# Design review: a nanobody against a PBP domain-containing protein

The target was a PBP domain-containing protein from the Bacteroidota/Chlorobiota group.

Target sequence: MNKLYSIIILLLISFATEVSAQSYQVIVNESNSTAEISKGDLSDIFLKKKTKWDYGSAITPVDLNARSGVREAFSKDIHGRGIGAIRSYWQQAAFSGAGTAPLERSGDAEVIDFVKSNPGAVGYISADTDAAGVKVLSIN

Starting nanobody, numbered sequentially along the chain: QVQLQESGGGLVQAGGSLRLSCAASGSTVSGNVMTWYRQAPGKQREWVATMFKNGRTNYASSVEGRFTLSRDNAKNTVYLQMNSLKPEDTAVYYCNLSEKGVQYWGQGTQVTVSS

All structures and binding effects here are model predictions, and experiments might show something different.

## 1. Positions 33 and 101

The first candidate, V to N at position 33 with G to N at position 101, was predicted to be on par with the starting design. In the binder's CDR1, V33 had rested against target S138, and N33 hydrogen-bonded to it instead. In CDR3, the backbone bond from G101 to target E36 gave way to a bond from N101 to target N140. These exchanges apparently balanced, and the starting sequence remained the working design.

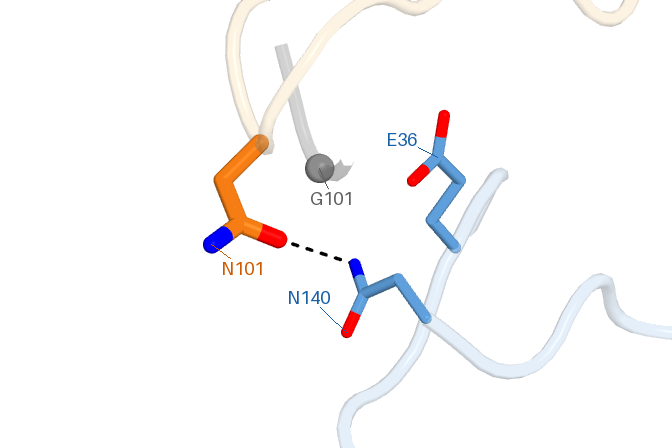
G to N at position 101 near target E36 and N140, with the old side chain gray, the new one orange and target residues blue. Throughout, dashed lines are the polar contacts of just the one model drawn; only those that persist from model to model count as bonds in the text.

## 2. Position 58

Once N to L at position 58 was in the sequence, predicted affinity was far lower. Binder N58, in CDR2, had hydrogen-bonded to the backbone of target V134 and V136 while lying against V136. Leucine is similar in size but has no amide to pair with backbone groups, a likely reason that the candidate could not be placed reliably on the target. N58 was kept.

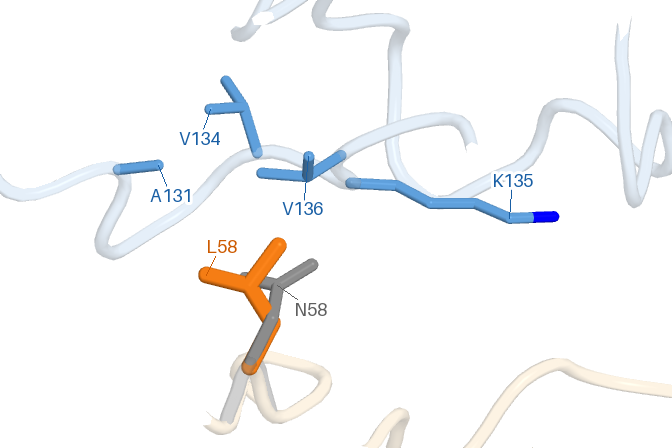
N to L at position 58, laid onto the earlier pose, with target A131, V134, K135 and V136.

## 3. Position 101

When we introduced G to K at position 101, predicted binding held steady. The binder lost its backbone bond to target E36, and K101 only grazed E36 and N140, forming no salt bridge despite its positive charge. Neighboring binder K100 gained a backbone bond to target N140, which may have compensated. The mutation was not carried forward.

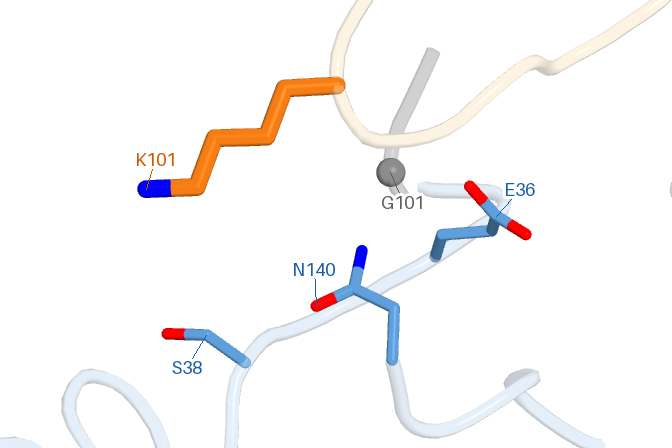
G to K at position 101, with target E36, S38 and N140.

## 4. Positions 56 and 103

With R to Q at position 56 and Q to G at position 103, the binder was expected to bind far less avidly. Binder R56 had hydrogen-bonded to target Q25, and binder Q103 to target E36. Glutamine has a shorter reach than arginine, and glycine has no side chain to offer. No dependable binding pose emerged, and either mutation could have been responsible. Both were dropped.

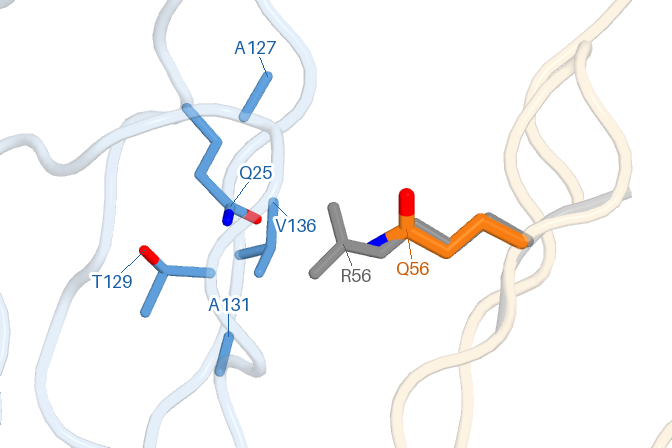
R to Q at position 56, laid onto the earlier pose, with target Q25, A127, T129, A131 and V136.

## 5. Position 101

The candidate carrying G to D at position 101 was computed to be about level with the working design. The backbone bond to target E36 disappeared, and binder D101 merely brushed target N140. Lysine and aspartate had now scarcely differed here, suggesting that charge alone mattered little at this position. The working design stood.

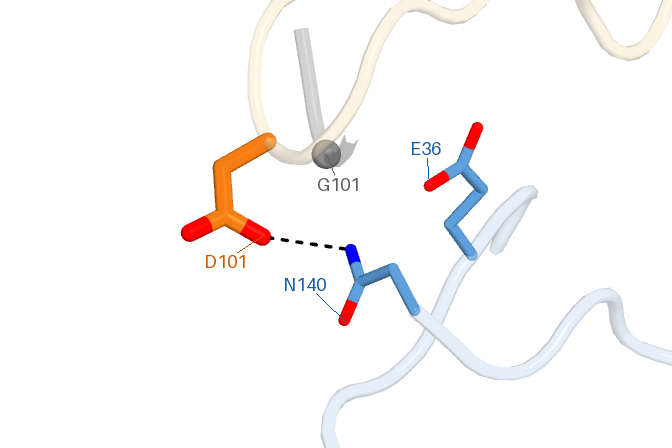
G to D at position 101, with target E36 and N140.

## 6. Position 35

Once T to M at position 35 was in place, predicted affinity was higher. Binder T35, in CDR1, had made no lasting contact, whereas the longer, flexible methionine reached target A35, a small nonpolar partner. Binder V33 shifted its contact from target S138 to E36, and framework Y37 gained a hydrogen bond to target K135. The gain plausibly reflected both the new packing and this resettling. The candidate became the working design.

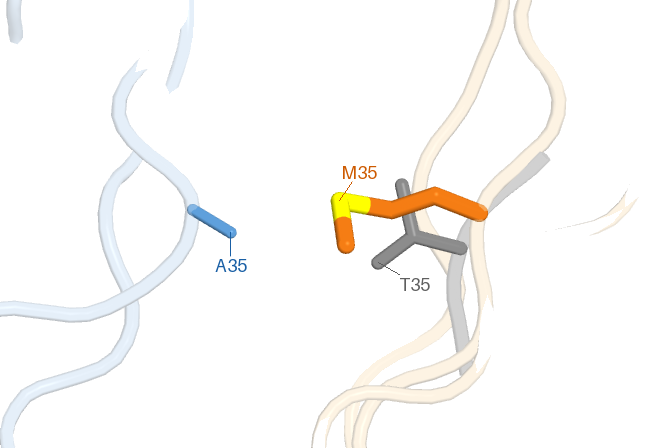
T to M at position 35, with target A35.

## 7. Position 58

When we introduced N to Y at position 58, the model showed far looser binding and no trustworthy pose. Tyrosine can hydrogen-bond, but its hydroxyl sits at the far end of a bulky ring. Like leucine, it probably could not reproduce the close pairing of binder N58 with the backbone of target V134 and V136. Asparagine stayed.

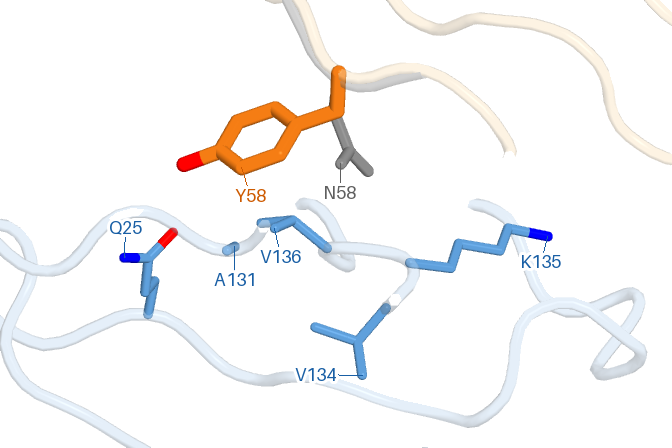
N to Y at position 58, laid onto the earlier pose, with target Q25, A131, V134, K135 and V136.

## 8. Positions 56, 100 and 103

With R to V at position 56, K to L at position 100 and Q to V at position 103, the binder was predicted to hold the target far less avidly. In the working design these residues had made only glancing contacts: R56 with target Q25, K100 with E36 and N140, and Q103 with A35. Losing so little did not readily explain why the pose became uncertain, although three greasy side chains may have suited the largely polar surroundings poorly. None was retained.

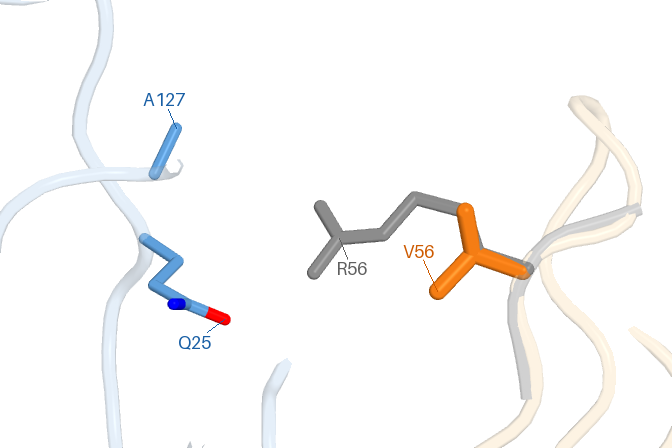
R to V at position 56, laid onto the earlier pose, with target Q25 and A127.

## 9. Positions 56, 58 and 98

The candidate combining R to H at position 56, N to F at position 58 and S to E at position 98 was predicted to be far looser than the working design. It had no well-defined pose. Binder R56 had only skimmed target Q25, but F58 removed the amide that bonded to the target backbone. E98 also put a negative charge where binder S98 had hydrogen-bonded to acidic target E36. Both were plausible, inseparable causes, and the candidate was set aside.

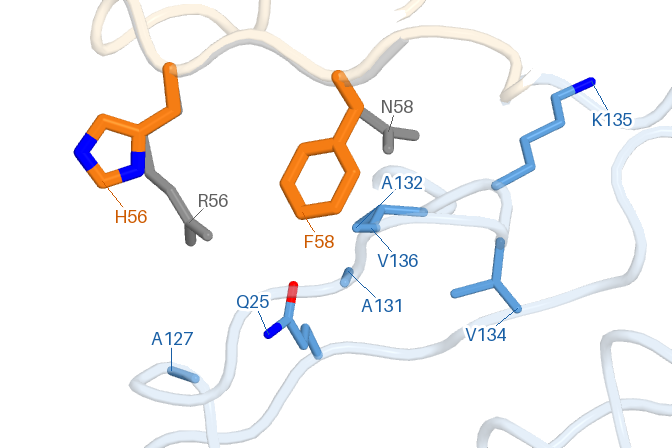
N to F at position 58 and R to H at position 56, laid onto the earlier pose, with target Q25, A127, A131, A132 and V134 to V136.

## 10. Positions 99, 101 and 102

Once E to K at position 99, G to Y at position 101 and V to K at position 102 were in the sequence, computed affinity rose. Binder Y101 kept the backbone bond to target E36, lay against E36, I37 and N140, and hydrogen-bonded to N140. K99 touched E36 as lightly as E99 had, and position 102 still made no stable contact.

The broad ring was the most visible change, but a more positive CDR3 could also have helped near acidic E36, so credit could not be assigned. All three mutations entered the working design.

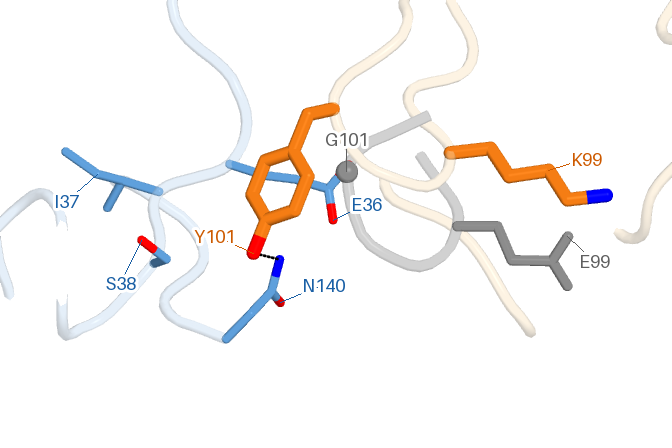
G to Y at position 101 and E to K at position 99, with target E36, I37, S38 and N140.

## 11. Position 59

When we introduced Y to I at position 59, modelled binding stayed about the same. Both residues made only marginal contact with target E30, suggesting that this CDR2 position lay at the rim of the interface and did not need a ring. Y59 remained for the next candidate.

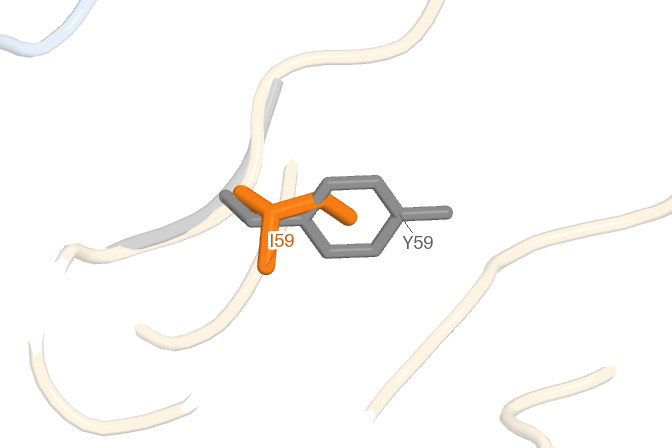
Y to I at position 59, with no target residue close enough to draw.

## 12. Positions 52, 58 and 100

With F to R at position 52, N to D at position 58 and K to L at position 100, the binder was expected to bind far less avidly, and its placement was unreliable. Binder F52 had covered target V136 and S138, a job poorly suited to charged arginine. D58 kept asparagine's shape but could not donate a side-chain hydrogen bond to the target backbone. K100 had only grazed target E36. The first two changes seemed the likelier causes, though neither was isolated, and all were discarded.

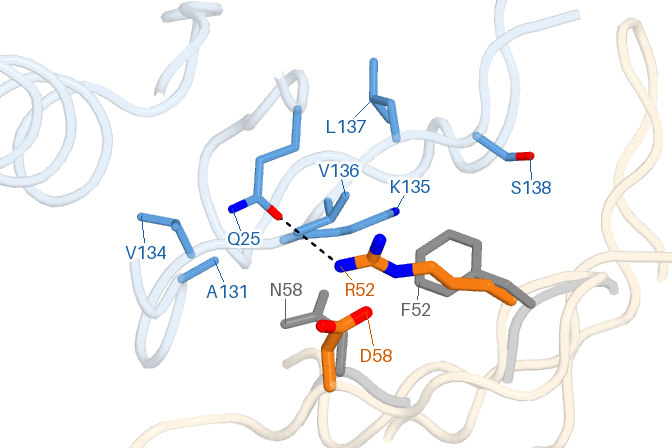
N to D at position 58 and F to R at position 52, with target Q25, A131 and V134 to S138.

## 13. Positions 59 and 100

The candidate with Y to F at position 59 and K to S at position 100 was predicted to bind more tightly than the working design. Binder F59 stayed peripheral, brushing target E30 and G133. S100 formed a backbone hydrogen bond to target E36, which K100 had only skimmed, and binder K99 gained one too, while binder V33 lost contact with E36. The smaller serine may have let CDR3 settle closer, though the mutations were not tested separately. Both were carried forward.

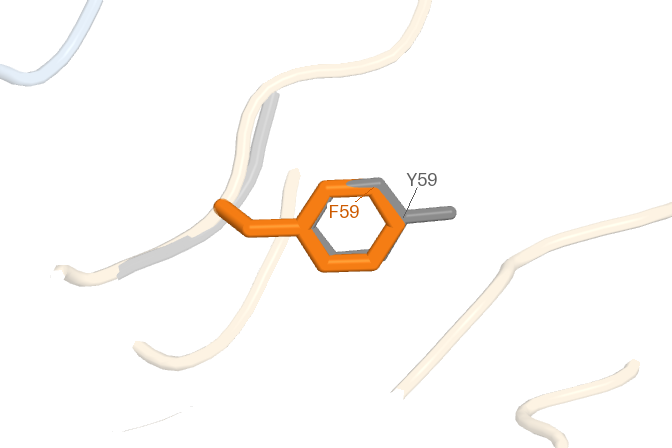
Y to F at position 59, with no target residue near enough to be shown.

## 14. Positions 35, 98 and 100

Once M to V at position 35, S to G at position 98 and S to L at position 100 were in place, predicted affinity was far lower. The shorter binder V35 hardly reached target A35, and G98 lost serine's hydrogen bond to target E36. L100 lay against target I37 and S38, but the backbone bonds from binder positions 99, 100 and 101 to E36 all vanished, as did the packing of Y101 there. The new leucine contacts and the return of binder V33 to E36 apparently could not compensate. The working design was unchanged.

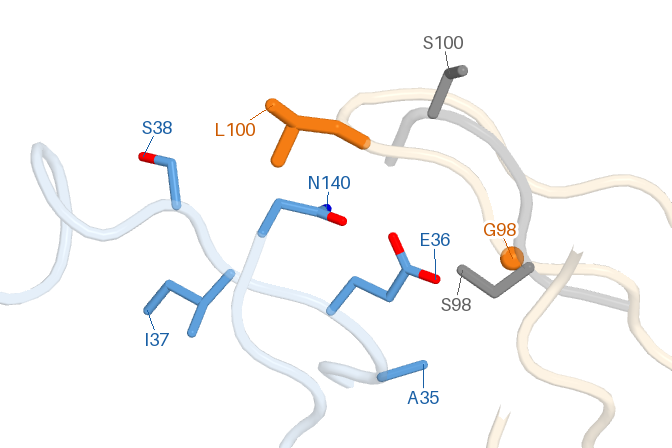
S to L at position 100 and S to G at position 98, with target A35 to S38 and N140.

## 15. Positions 59, 98 and 101

When we introduced F to P at position 59, S to N at position 98 and Y to S at position 101, the prediction was far looser binding. Binder P59 remained marginal beside target E30, although proline may have strained the backbone next to N58. N98 leaned on target A35 and E36 without serine's hydrogen bond. S101 still bonded to E36 and N140 but lost the ring's packing.

Binder K99 also lost its backbone bond to E36, and binder Q103 its bond to the backbone of target S33. The whole CDR3 grip appeared to have loosened, and no mutation was kept.

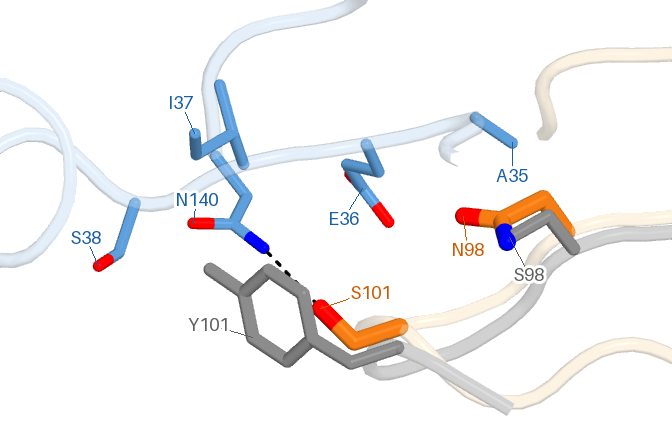
Y to S at position 101 and S to N at position 98, with target A35 to S38 and N140.

## 16. Positions 58 and 101

With N to D at position 58 and Y to F at position 101, the binder was predicted to bind far less avidly, with no credible pose. Binder F101 kept the ring that had covered target E36, I37 and N140 and lost only the hydroxyl. D58 again removed the amide facing the backbone of target V134 and V136. Earlier replacements there made it the stronger suspect, without clearing F101. Neither was adopted.

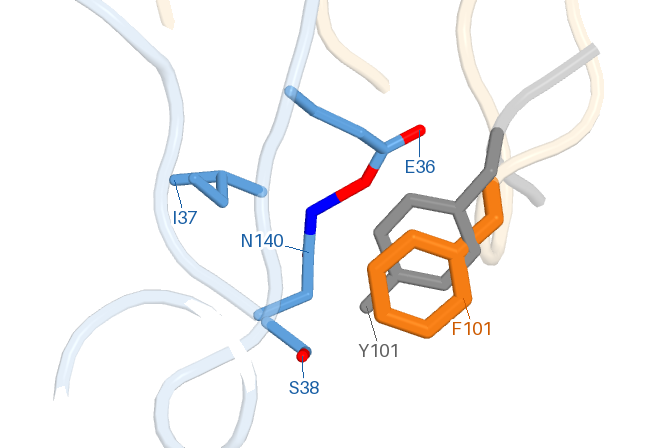
Y to F at position 101, with target E36, I37, S38 and N140.

## The resulting design

The best design was candidate 13, which carried M35, F59, K99, S100, Y101 and K102. It was predicted to bind far better than the starting nanobody, with a confidently modelled interface.

Final sequence: QVQLQESGGGLVQAGGSLRLSCAASGSTVSGNVMMWYRQAPGKQREWVATMFKNGRTNFASSVEGRFTLSRDNAKNTVYLQMNSLKPEDTAVYYCNLSKSYKQYWGQGTQVTVSS

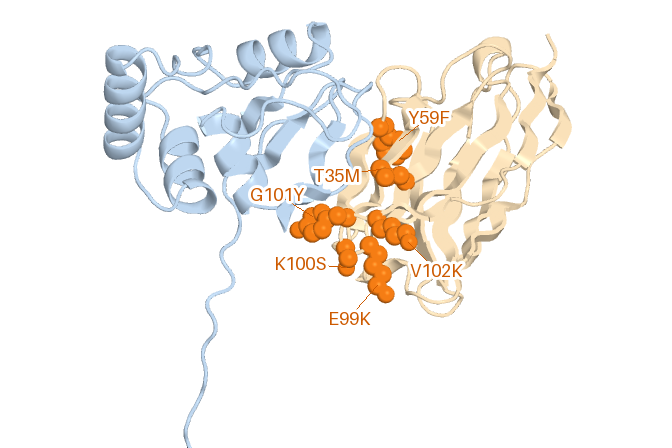
The whole final complex, with the target pale blue, the binder pale orange and side chains differing from the start as orange spheres.

## What this target wants from a binder

The predictions favored a grip on two stretches of the target. Along target V134 to S138, they favored asparagine at binder position 58 to pair with the backbone, with the aromatic F52, W47 and Y37 covering or bonding to nearby residues. Binder S61 bonded to target E30, and binder R56 to target Q25.

Around target A35 to I37, they favored a long nonpolar side chain at binder position 35 and a CDR3 drawn close to target E36. That loop used a small hydroxyl side chain at 98, backbone bonds from 99 to 101, serine at 100 and a broad tyrosine at 101 that also reached target N140. Binder Q103 bonded to the backbone of target S33. Most of these CDR3 preferences came from combined mutations, and binder position 59 looked more permissive.

The clearest thing to avoid was replacing binder N58, since every such candidate had far weaker predicted binding. Replacing R56, F52 or S98, or placing leucine at 100, also accompanied large predicted losses, though only ever alongside other mutations.